# Interface mutations in a minibinder against a Termititenax RecO-domain protein

The target was the DNA replication/recombination mediator RecO N-terminal domain-containing protein from Termititenax.

Target sequence: MSTRIEGIILRKKVLRDSDLMLSVFTLSDGRIKLVQKRALKKPQAEIDLFCRNEFIVAELKDFSLIYQVSGLNLFAGLRQKYELLQNASEAVKTVEKITSTLQPNPELYQLLKNYLETLNKTTDITTLENLKLAWYKAILVNEGIYDGQPITEESFKLQVVNYRG

Starting minibinder: MKIKIKKKFKTKKSRKEFIEEIIKKGLQFSILDLEGDEIEILYYKDNKEKIKELILETGEKNE

A model of the two together, with the target as the first chain:
């Protein structure tokens, strides 16, 4: 009935009646949809963008219900500086854009996890552009679409669009 | 209890200043969406007036 999964929250959406729908990129089951009942009335720190958690869920037809959440890394540092918050937000949107529902991609999961960990520890924001470009390159290499050309934000976005992610 | 606000700023700079002020003031929030010059956040209901004032202050600085 219930299963245990590890995942990173990519997106949150408010549903009627104070519930949240979460798009969660998991280590083993690809990107899945989770719902937490009464999330706005009983907020938890673990139910936020970027948080890497262990979830206990009940699987239903179109989504899973969250029974329990345990924080593995909340990445609190990402929320202490605008630039970190912005880069982390862009990263999780990128992962949602290039992944398919229920398609496992554990290598991409590790790339996202490592990038968020690096951002979370970053104190010198002048390094962020180079970190982001390296992250983009790692994605393209992992997905098998790196063409060997220098990476810019613009070229990366075109590659993602053409990939049909 | 958290409640939602969605706000479009005149510029990305106004949005940046808003986010930096929330962080500086230690107001707890969570991001639903951060796209272009828009923000959609959840915040604690008790901070509603502070959030509204901060939106106005950061919007006015960029006019």
């Amino acid at each position: 009935m219930s299963t245990r999964i590890e995942g990173i929250i990519l997106r949150k959406k408010v549903l009627r009646d104070s519930d949240l729908m979460l798009s969660v990129f998991t280590l083993s089951d690809g990107r899945i949809k989770l719902v937490q009942k009464r999330a706005l009335k009983k907020p938890q720190a673990e139910i936020d963008l970027f948080c890497r958690n262990e979830f206990i869920v009940a699987e239903l037809k179109d989504f899973s219900l969250i029974y329990q959440v345990s924080g593995l890394n909340l990445f609190a540092g990402l929320r202490q500086k605008y630039e970190l918050l912005q880069n982390a937000s862009e990263a999780v949107k990128t992962v949602e854009k290039i992944t398919s529902t229920l398609q496992p991609n554990p290598e991409l999961y590790q790339l996202l996890k490592n990038y968020l960990e690096t951002l979370n520890k970053t104190t010198d924001i002048t390094t962020l552009e180079n970190l982001k470009l390296a992250w983009y390159k790692a994605i393209l290499v992992n997905e098998g679409i790196y063409d060997g050309q220098p990476i810019t934000e613009e070229s990366f976005k075109l590659q993602v669009v053409n990939y049909r992610g | 209890m958290k409640i939602k606000i969605k706000k479009k700023f005149k510029t990305k700079k106004s949005r940046k200043e808003f986010i930096e002020e929330i962080i500086k003031k230690g107001l707890q929030f969570s991001i639903l969406d951060l796209e272009g010059d828009e923000i959609e956040i959840l915040y604690y209901k008790d901070n509603k007036e502070k959030i509204k004032e901060l939106i106005l202050e950061t919007g006015e600085k960029n006019e």

All structures and binding effects described here were inferred by computation, not observed experimentally.

## The binder's strands and adjoining helix

The first variant changed Leu32 to Trp in the binder's second strand, where the leucine lay against target Lys12 and Val14. Compared with the starting design, its predicted binding was judged worse. No reliable placement on the target emerged, so the large indole may have been hard to accommodate, although no contacts could confirm this. The starting sequence remained the working design.

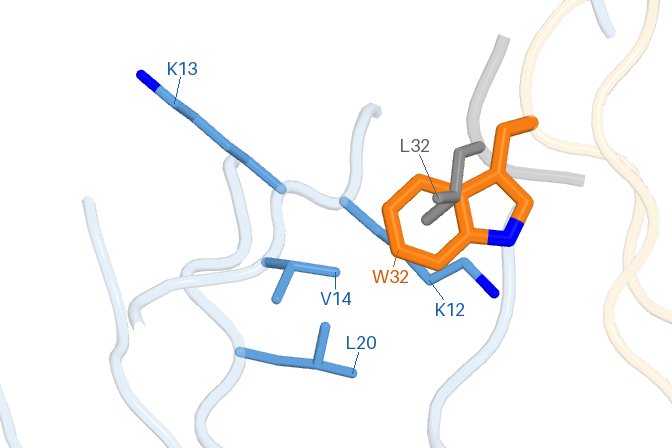
Leu32 to Trp near target Lys12, Lys13, Val14 and Leu20, with the old side chain in gray, the new one in orange and target residues in blue. In every panel, a dashed line is a polar contact in that particular model; the text goes by what most predictions agree on, which may be fewer bonds.

The next variant combined Ile19 to Val, in the first helix, with Ile31 to Val, in the second strand. Ile19 had rested on target Tyr82, and Ile31 on target Leu49 and Leu85. The predicted association was stronger than in the working design, and both mutations were carried forward. Val19 still met Tyr82, while Val31 kept only Leu85. Binder Leu34 gained target Gln86, whereas binder Glu20 lost its packing with Tyr82 and Leu32 with target Val14. The shorter side chains may have let the binder settle differently, but their contributions could not be separated.

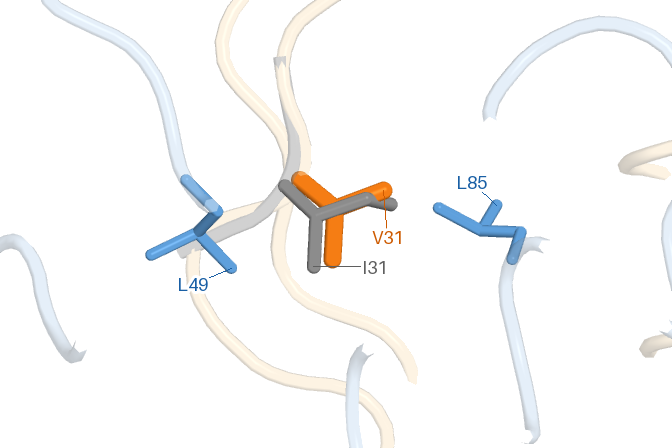
Ile31 to Val beside target Leu49 and Leu85.

Lys2, in the binder's first strand, was then changed to Leu. It had formed a backbone-to-backbone hydrogen bond with target Leu40 and leaned on target Pro43. The binder carrying Leu2 was predicted to outperform the working design and replaced it. Leucine preserved both interactions and added packing against Leu40, while binder Val31 regained target Leu49. A branched hydrocarbon probably suited this nonpolar patch better than a flexible, charged side chain.

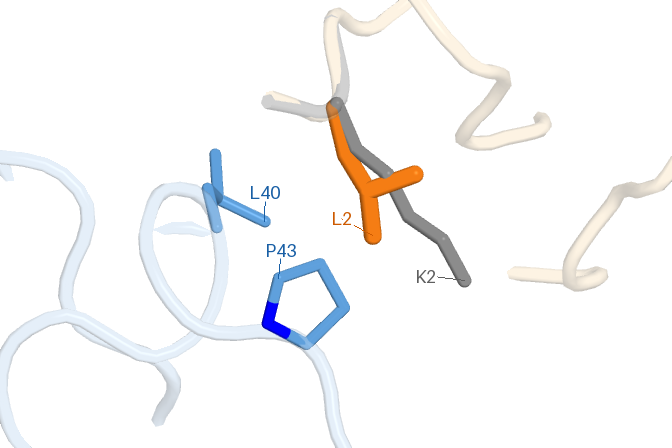
Lys2 to Leu beside target Leu40 and Pro43.

## Binder position 34 and the target's helical face

Ile23 to Val, Leu32 to Lys and Leu34 to Phe were introduced together. Ile23, in the binder's first helix, had contacted target Gln80 and Lys81, and Leu32 had contacted target Lys12. Leu34, in the second strand, had lain against target Gln86 and Ser89, with a backbone hydrogen bond to Lys93. Assessed against the target, the variant showed a large predicted loss in affinity and was discarded. Its binding geometry was uncertain. A positive charge near target Lys12, a bulky ring at position 34 or reduced packing at position 23 could each have contributed.

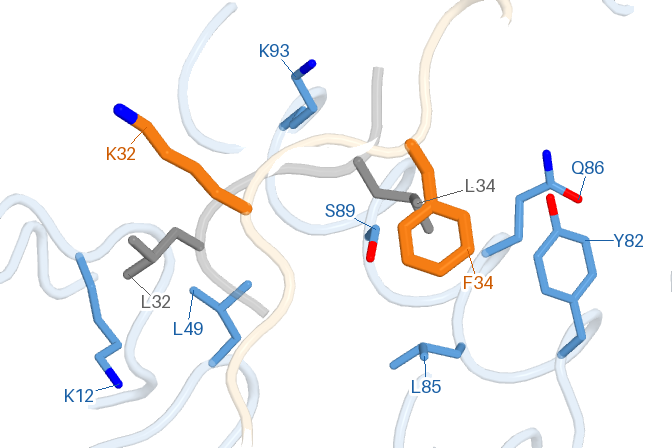
Leu34 to Phe and Leu32 to Lys, with target Lys12, Leu49, Tyr82, Leu85, Gln86, Ser89 and Lys93.

Arg15 to Trp, Val19 to Tyr and Leu34 to Tyr were examined next. In the binder's first helix, Arg15 had hydrogen-bonded to target Tyr82 and Val19 had packed against it, while Leu34 lay by target Gln86, Ser89 and Lys93. Predicted binding was greatly diminished, and none was retained. Trp15 rested on Tyr82, and Tyr34 added a hydrogen bond to it. Tyr19 bonded to the backbone of target Arg79 and touched Arg79, Lys81, Tyr82 and Leu85. Binder Lys4 and Leu32 gained target Val14, but Ile23 lost Lys81, and both Phe29 and Val31 lost Leu85. The aromatic rings appeared to make their contacts at the expense of existing hydrophobic packing.

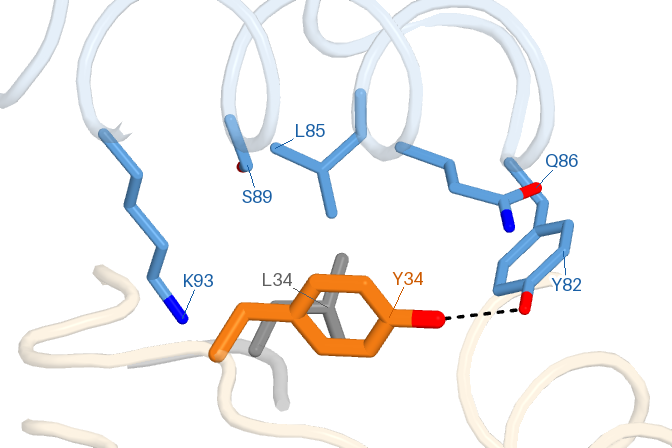
Leu34 to Tyr among target Tyr82, Leu85, Gln86, Ser89 and Lys93.

Another variant carried Glu20 to Arg, Ser30 to Ala and Leu34 to Arg. Binder Glu20 had sat near the like-charged target Glu83, Ser30 of the second strand had hydrogen-bonded to target Lys12 and Asp48, and Leu34 had adjoined target Gln86, Ser89 and Lys93. The combination sharply weakened predicted affinity and was set aside. The complex could not be modelled with confidence. Any benefit of reversing the charge near Glu83 may have been outweighed by removing the serine hydroxyl or placing arginine near Lys93.

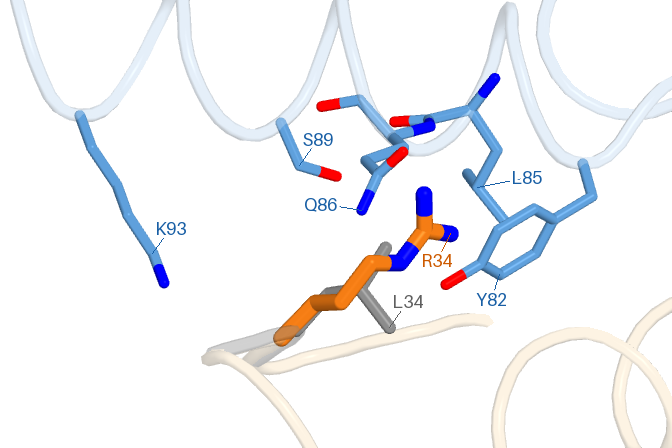
Leu34 to Arg, with the variant overlaid on the earlier design's pose, near target Tyr82, Leu85, Gln86, Ser89 and Lys93.

## The binder's first helix beside target Tyr82 and Glu83

The binder's own Lys12, which only grazed target Tyr82, was changed to Glu. Against the working design, predicted binding was judged about equivalent, and lysine stayed. Glu12 formed hydrogen bonds with target Tyr82 and Gln86. Such bonds may merely have replaced those that the polar groups would otherwise make with water.

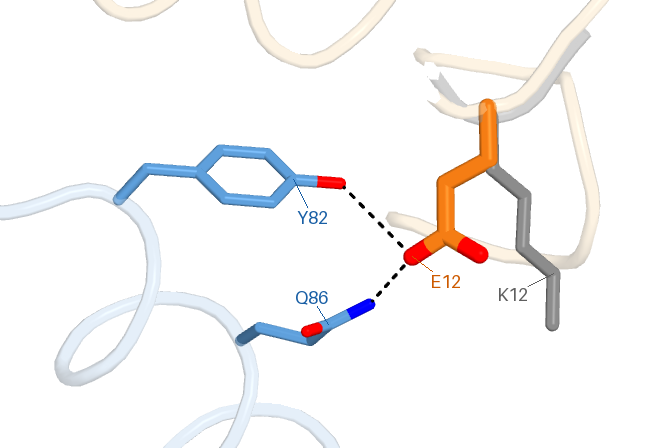
Binder Lys12 to Glu near target Tyr82 and Gln86.

Binder Glu20, close to target Glu83, was next shortened to Asp. The modelled association was about as strong as in the working design, which was left unchanged. Asp20 was no longer close to Glu83 and only brushed target Tyr82, suggesting that the neighbouring negative charges had cost little.

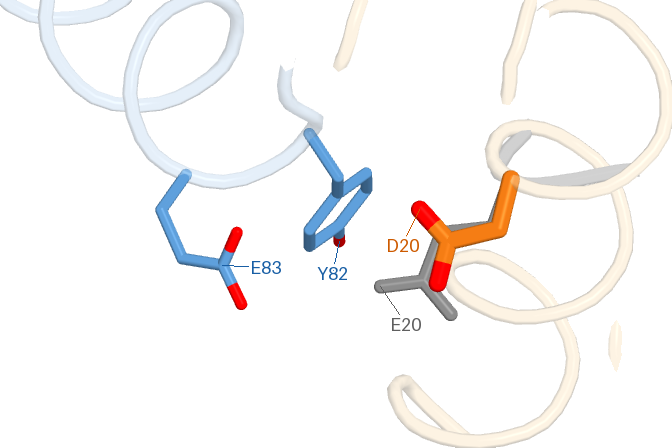
Glu20 to Asp near target Tyr82 and Glu83.

## The binder's sheet beside target Lys12 and Val14

Met1 to Ala was paired with Leu32 to Phe. The binder's terminal methionine had made marginal contact with target Leu40, and Leu32 had rested on target Lys12. This binder was predicted to fall far short of the working design and was dropped. Both new residues kept those contacts, but binder Leu34 lost target Ser89 and its backbone hydrogen bond to Lys93. The phenyl ring may have disturbed the second strand, although an effect of Ala1 was not excluded.

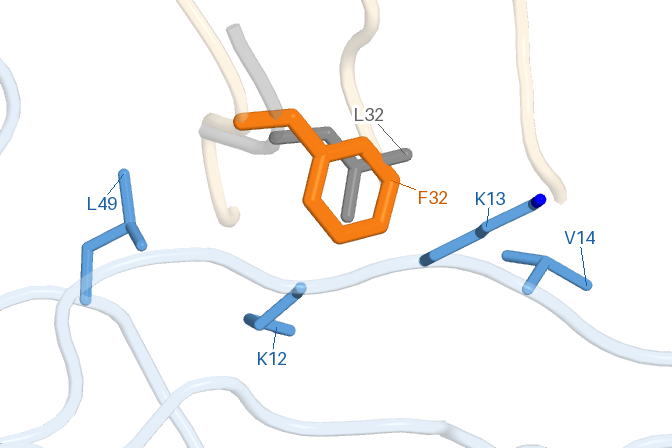
Leu32 to Phe with target Lys12, Lys13, Val14 and Leu49.

Lys4 to Leu, Ser30 to Pro and Tyr44 to Phe altered the binder's first, second and third strands. Lys4 had skimmed target Val14, Ser30 had bonded to target Lys12 and Asp48, and Tyr44 had lain on target Pro43. The computed result was a large loss in affinity, so the working design stood. Leu4 packed against Val14 and Phe44 kept Pro43, but Pro30 touched Lys12 without the serine's hydrogen bonds. Binder Phe29 lost target Leu85, Val31 lost Leu49, and Leu34 lost its bond to Lys93. Proline, which lacks an amide hydrogen and fits poorly within strands, was a plausible but unisolated cause.

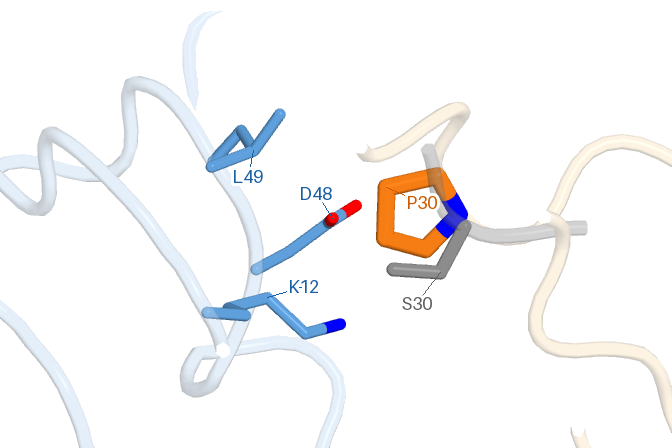
Ser30 to Pro with target Lys12, Asp48 and Leu49.

## The residues surrounding target Tyr82

Lys4 to Gln, Lys16 to Arg and Val19 to Ala were examined together. Binder Lys4 had lightly touched target Val14, while Lys16 and Val19, in the first helix, had contacted target Tyr82, with Lys16 also forming a salt bridge to Glu83. Predicted binding was diminished, and the mutations were not kept. Gln4 packed on Val14, and Arg16 and Ala19 preserved their predecessors' interactions. However, binder Ile23 lost target Lys81, Val31 lost Leu49, and Leu34 lost Gln86. Alanine may have been too small to support the surrounding packing, though it was not tested alone.

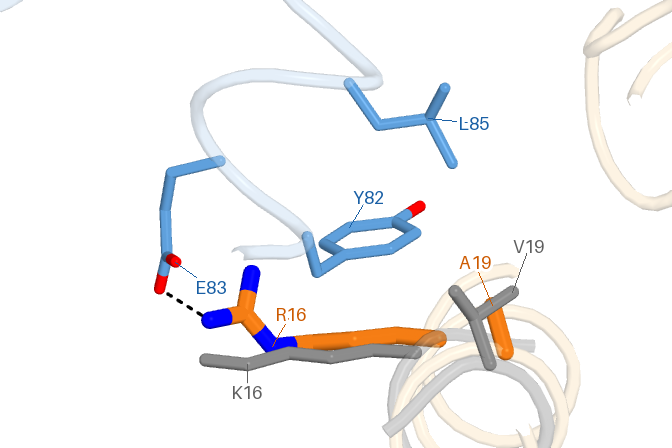
Lys16 to Arg and Val19 to Ala with target Tyr82, Glu83 and Leu85.

Arg15 to Glu was then combined with Glu20 to Asp, replacing the binder residues that bonded to target Tyr82 and lay near target Glu83, respectively. The pair left predicted affinity essentially as it was and was not adopted. Glu15 both bonded to and packed on Tyr82, and Asp20 bonded to its backbone while remaining near Glu83. Small packing gains elsewhere accompanied the loss of target Ser89 by binder Leu34. A positive charge at position 15 therefore seemed dispensable.

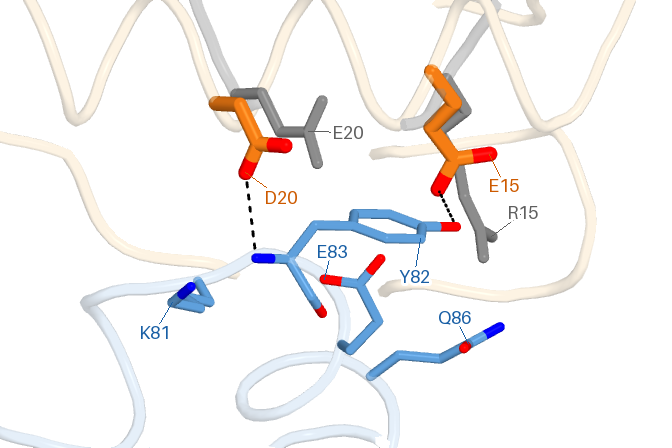
Glu20 to Asp and Arg15 to Glu with target Lys81, Tyr82, Glu83 and Gln86.

Arg15 to Gln and Leu34 to His again replaced the arginine bonded to target Tyr82 and the leucine beside target Gln86, Ser89 and Lys93. Predicted binding was judged far worse than that of the working design, which was retained. Gln15 kept the hydrogen bond and added packing on Tyr82. His34 kept Gln86 and Lys93 but exchanged Ser89 for Tyr82. Despite other gains, binder Ile23 lost target Lys81 and Ser30 lost Asp48. Since glutamate had been tolerated at position 15, the polar ring at position 34 was the likelier cause.

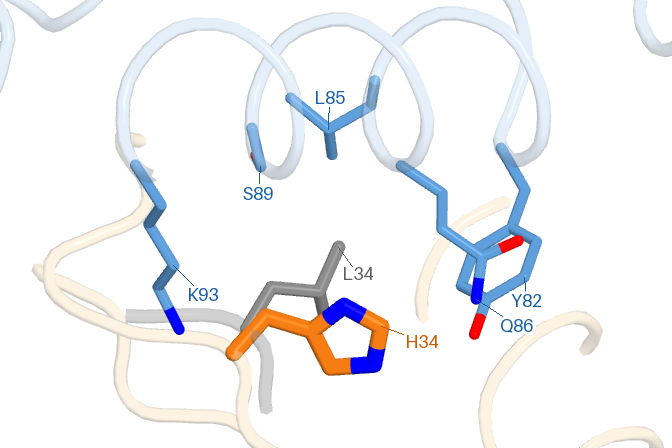
Leu34 to His among target Tyr82, Leu85, Gln86, Ser89 and Lys93.

Arg15 to Leu and Glu20 to Asp were next joined by Thr58 to Val. Binder Arg15 had bonded to target Tyr82 and Glu20 had neighboured target Glu83, while Thr58, in the second helix, had no persistent target contact. The predicted association was stronger, and this variant became the working design. Leu15 packed against Tyr82, Asp20 bonded to that residue's backbone while still near Glu83, and Val58 remained out of contact. Binder Lys16 gained packing with Glu83, Leu32 with target Val14 and Leu34 with Tyr82, although Ser30 lost target Asp48. Asp20 alone had made little difference, so nonpolar enclosure of Tyr82 was an attractive explanation, but an indirect effect of Val58 remained possible.

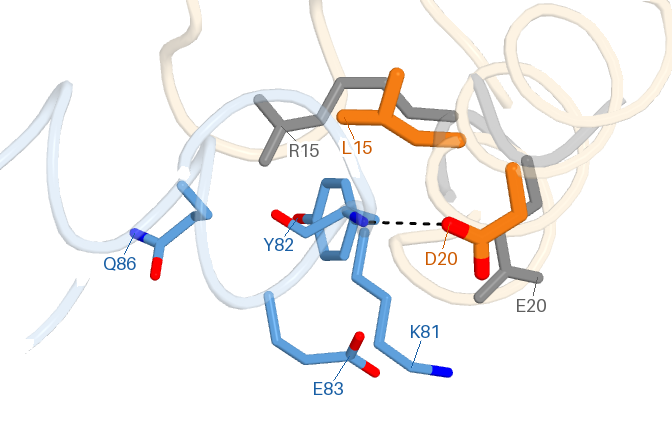
Glu20 to Asp and Arg15 to Leu with target Lys81, Tyr82, Glu83 and Gln86.

## Contacts with target Lys12, Lys93 and Tyr82

Leu32 to Phe was combined with Asp33 to Ser in the binder's second strand. Leu32 had lain against target Lys12 and Val14, and Asp33 had formed a salt bridge with target Lys93. This binder was predicted to underperform the working design by a wide margin and was discarded. Phe32 added target Lys13 to its contacts and binder Val31 gained a backbone hydrogen bond to target Lys12, but Ser33 made no lasting contact. Both the missing salt bridge and the added bulk at position 32 may have mattered.

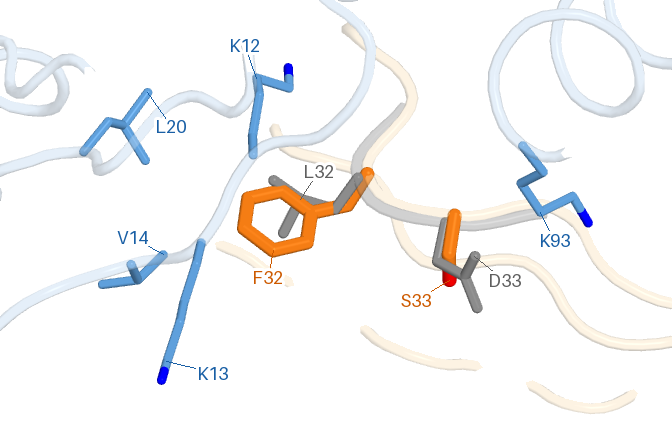
Leu32 to Phe and Asp33 to Ser with target Lys12, Lys13, Val14, Leu20 and Lys93.

Binder Lys12, now without a stable target contact, was again changed to Glu. The computed result was no appreciable change in affinity, and lysine was kept. Glu12 bonded to and packed against target Tyr82, again suggesting that extra polar contact here offered little.

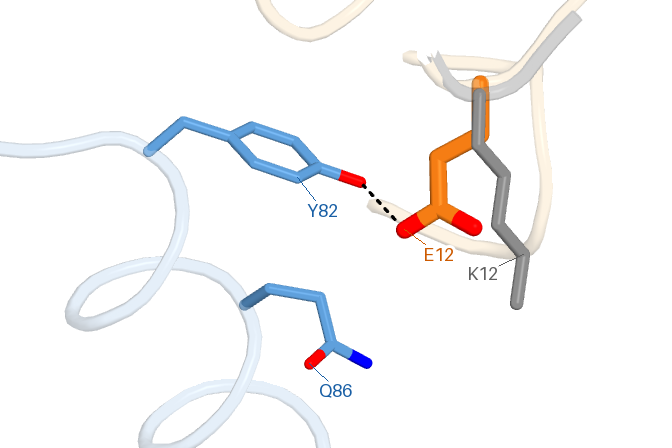
Binder Lys12 to Glu beside target Tyr82 and Gln86.

## What the target wanted from a binder

The best design carried Lys2 to Leu, Arg15 to Leu, Ile19 to Val, Glu20 to Asp, Ile31 to Val and Thr58 to Val. It was predicted to bind far better than the starting design, with a confidently modelled interface.

Final sequence: MLIKIKKKFKTKKSLKEFVDEIIKKGLQFSVLDLEGDEIEILYYKDNKEKIKELILEVGEKNE

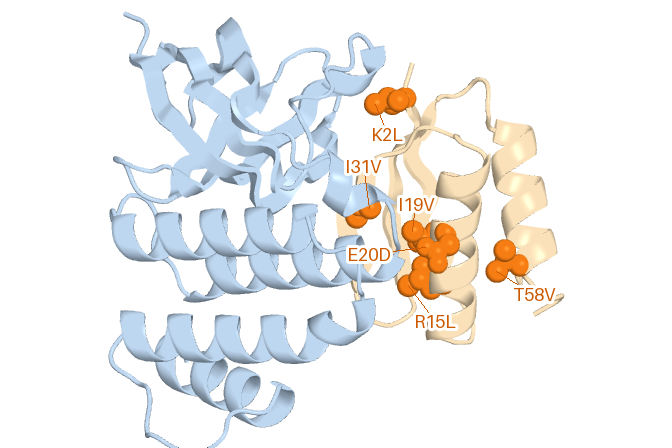
The final complex, with the target in pale blue, the binder in pale orange and side chains that differ from the start as orange spheres.

The predictions favored moderately sized aliphatic side chains on the target's nonpolar surfaces. Target Tyr82 was surrounded by binder Leu15, Val19 and Leu34, the last also reaching Leu85, Gln86 and Ser89. Binder Phe29 and Val31 covered target Leu85, Val31 also met Leu49, Leu32 lay on Lys12 and Val14, and Ile23 on Gln80 and Lys81. At target Leu40 and Pro43, leucine at binder position 2 gave the only predicted gain traceable to a single mutation, alongside contacts from Leu42 and Tyr44.

The favored design also kept complementary polar groups: a positive residue at binder position 16 for target Glu83, acidic residues at 33 and 35 for target Lys93, and a hydroxyl at 30 for target Lys12. Binder positions 12 and 20 tolerated the acidic replacements tried, with little predicted effect.

The predictions disfavored every variant that replaced binder Leu32 or Leu34 with an aromatic or charged residue, and those that removed Ser30 or Asp33 or placed Ala or Tyr at position 19. Apart from Trp32, these mutations were tested only in combination, so their individual costs remained uncertain. In general, the predictions favored preserving the fit of the second strand over adding contacts with larger side chains.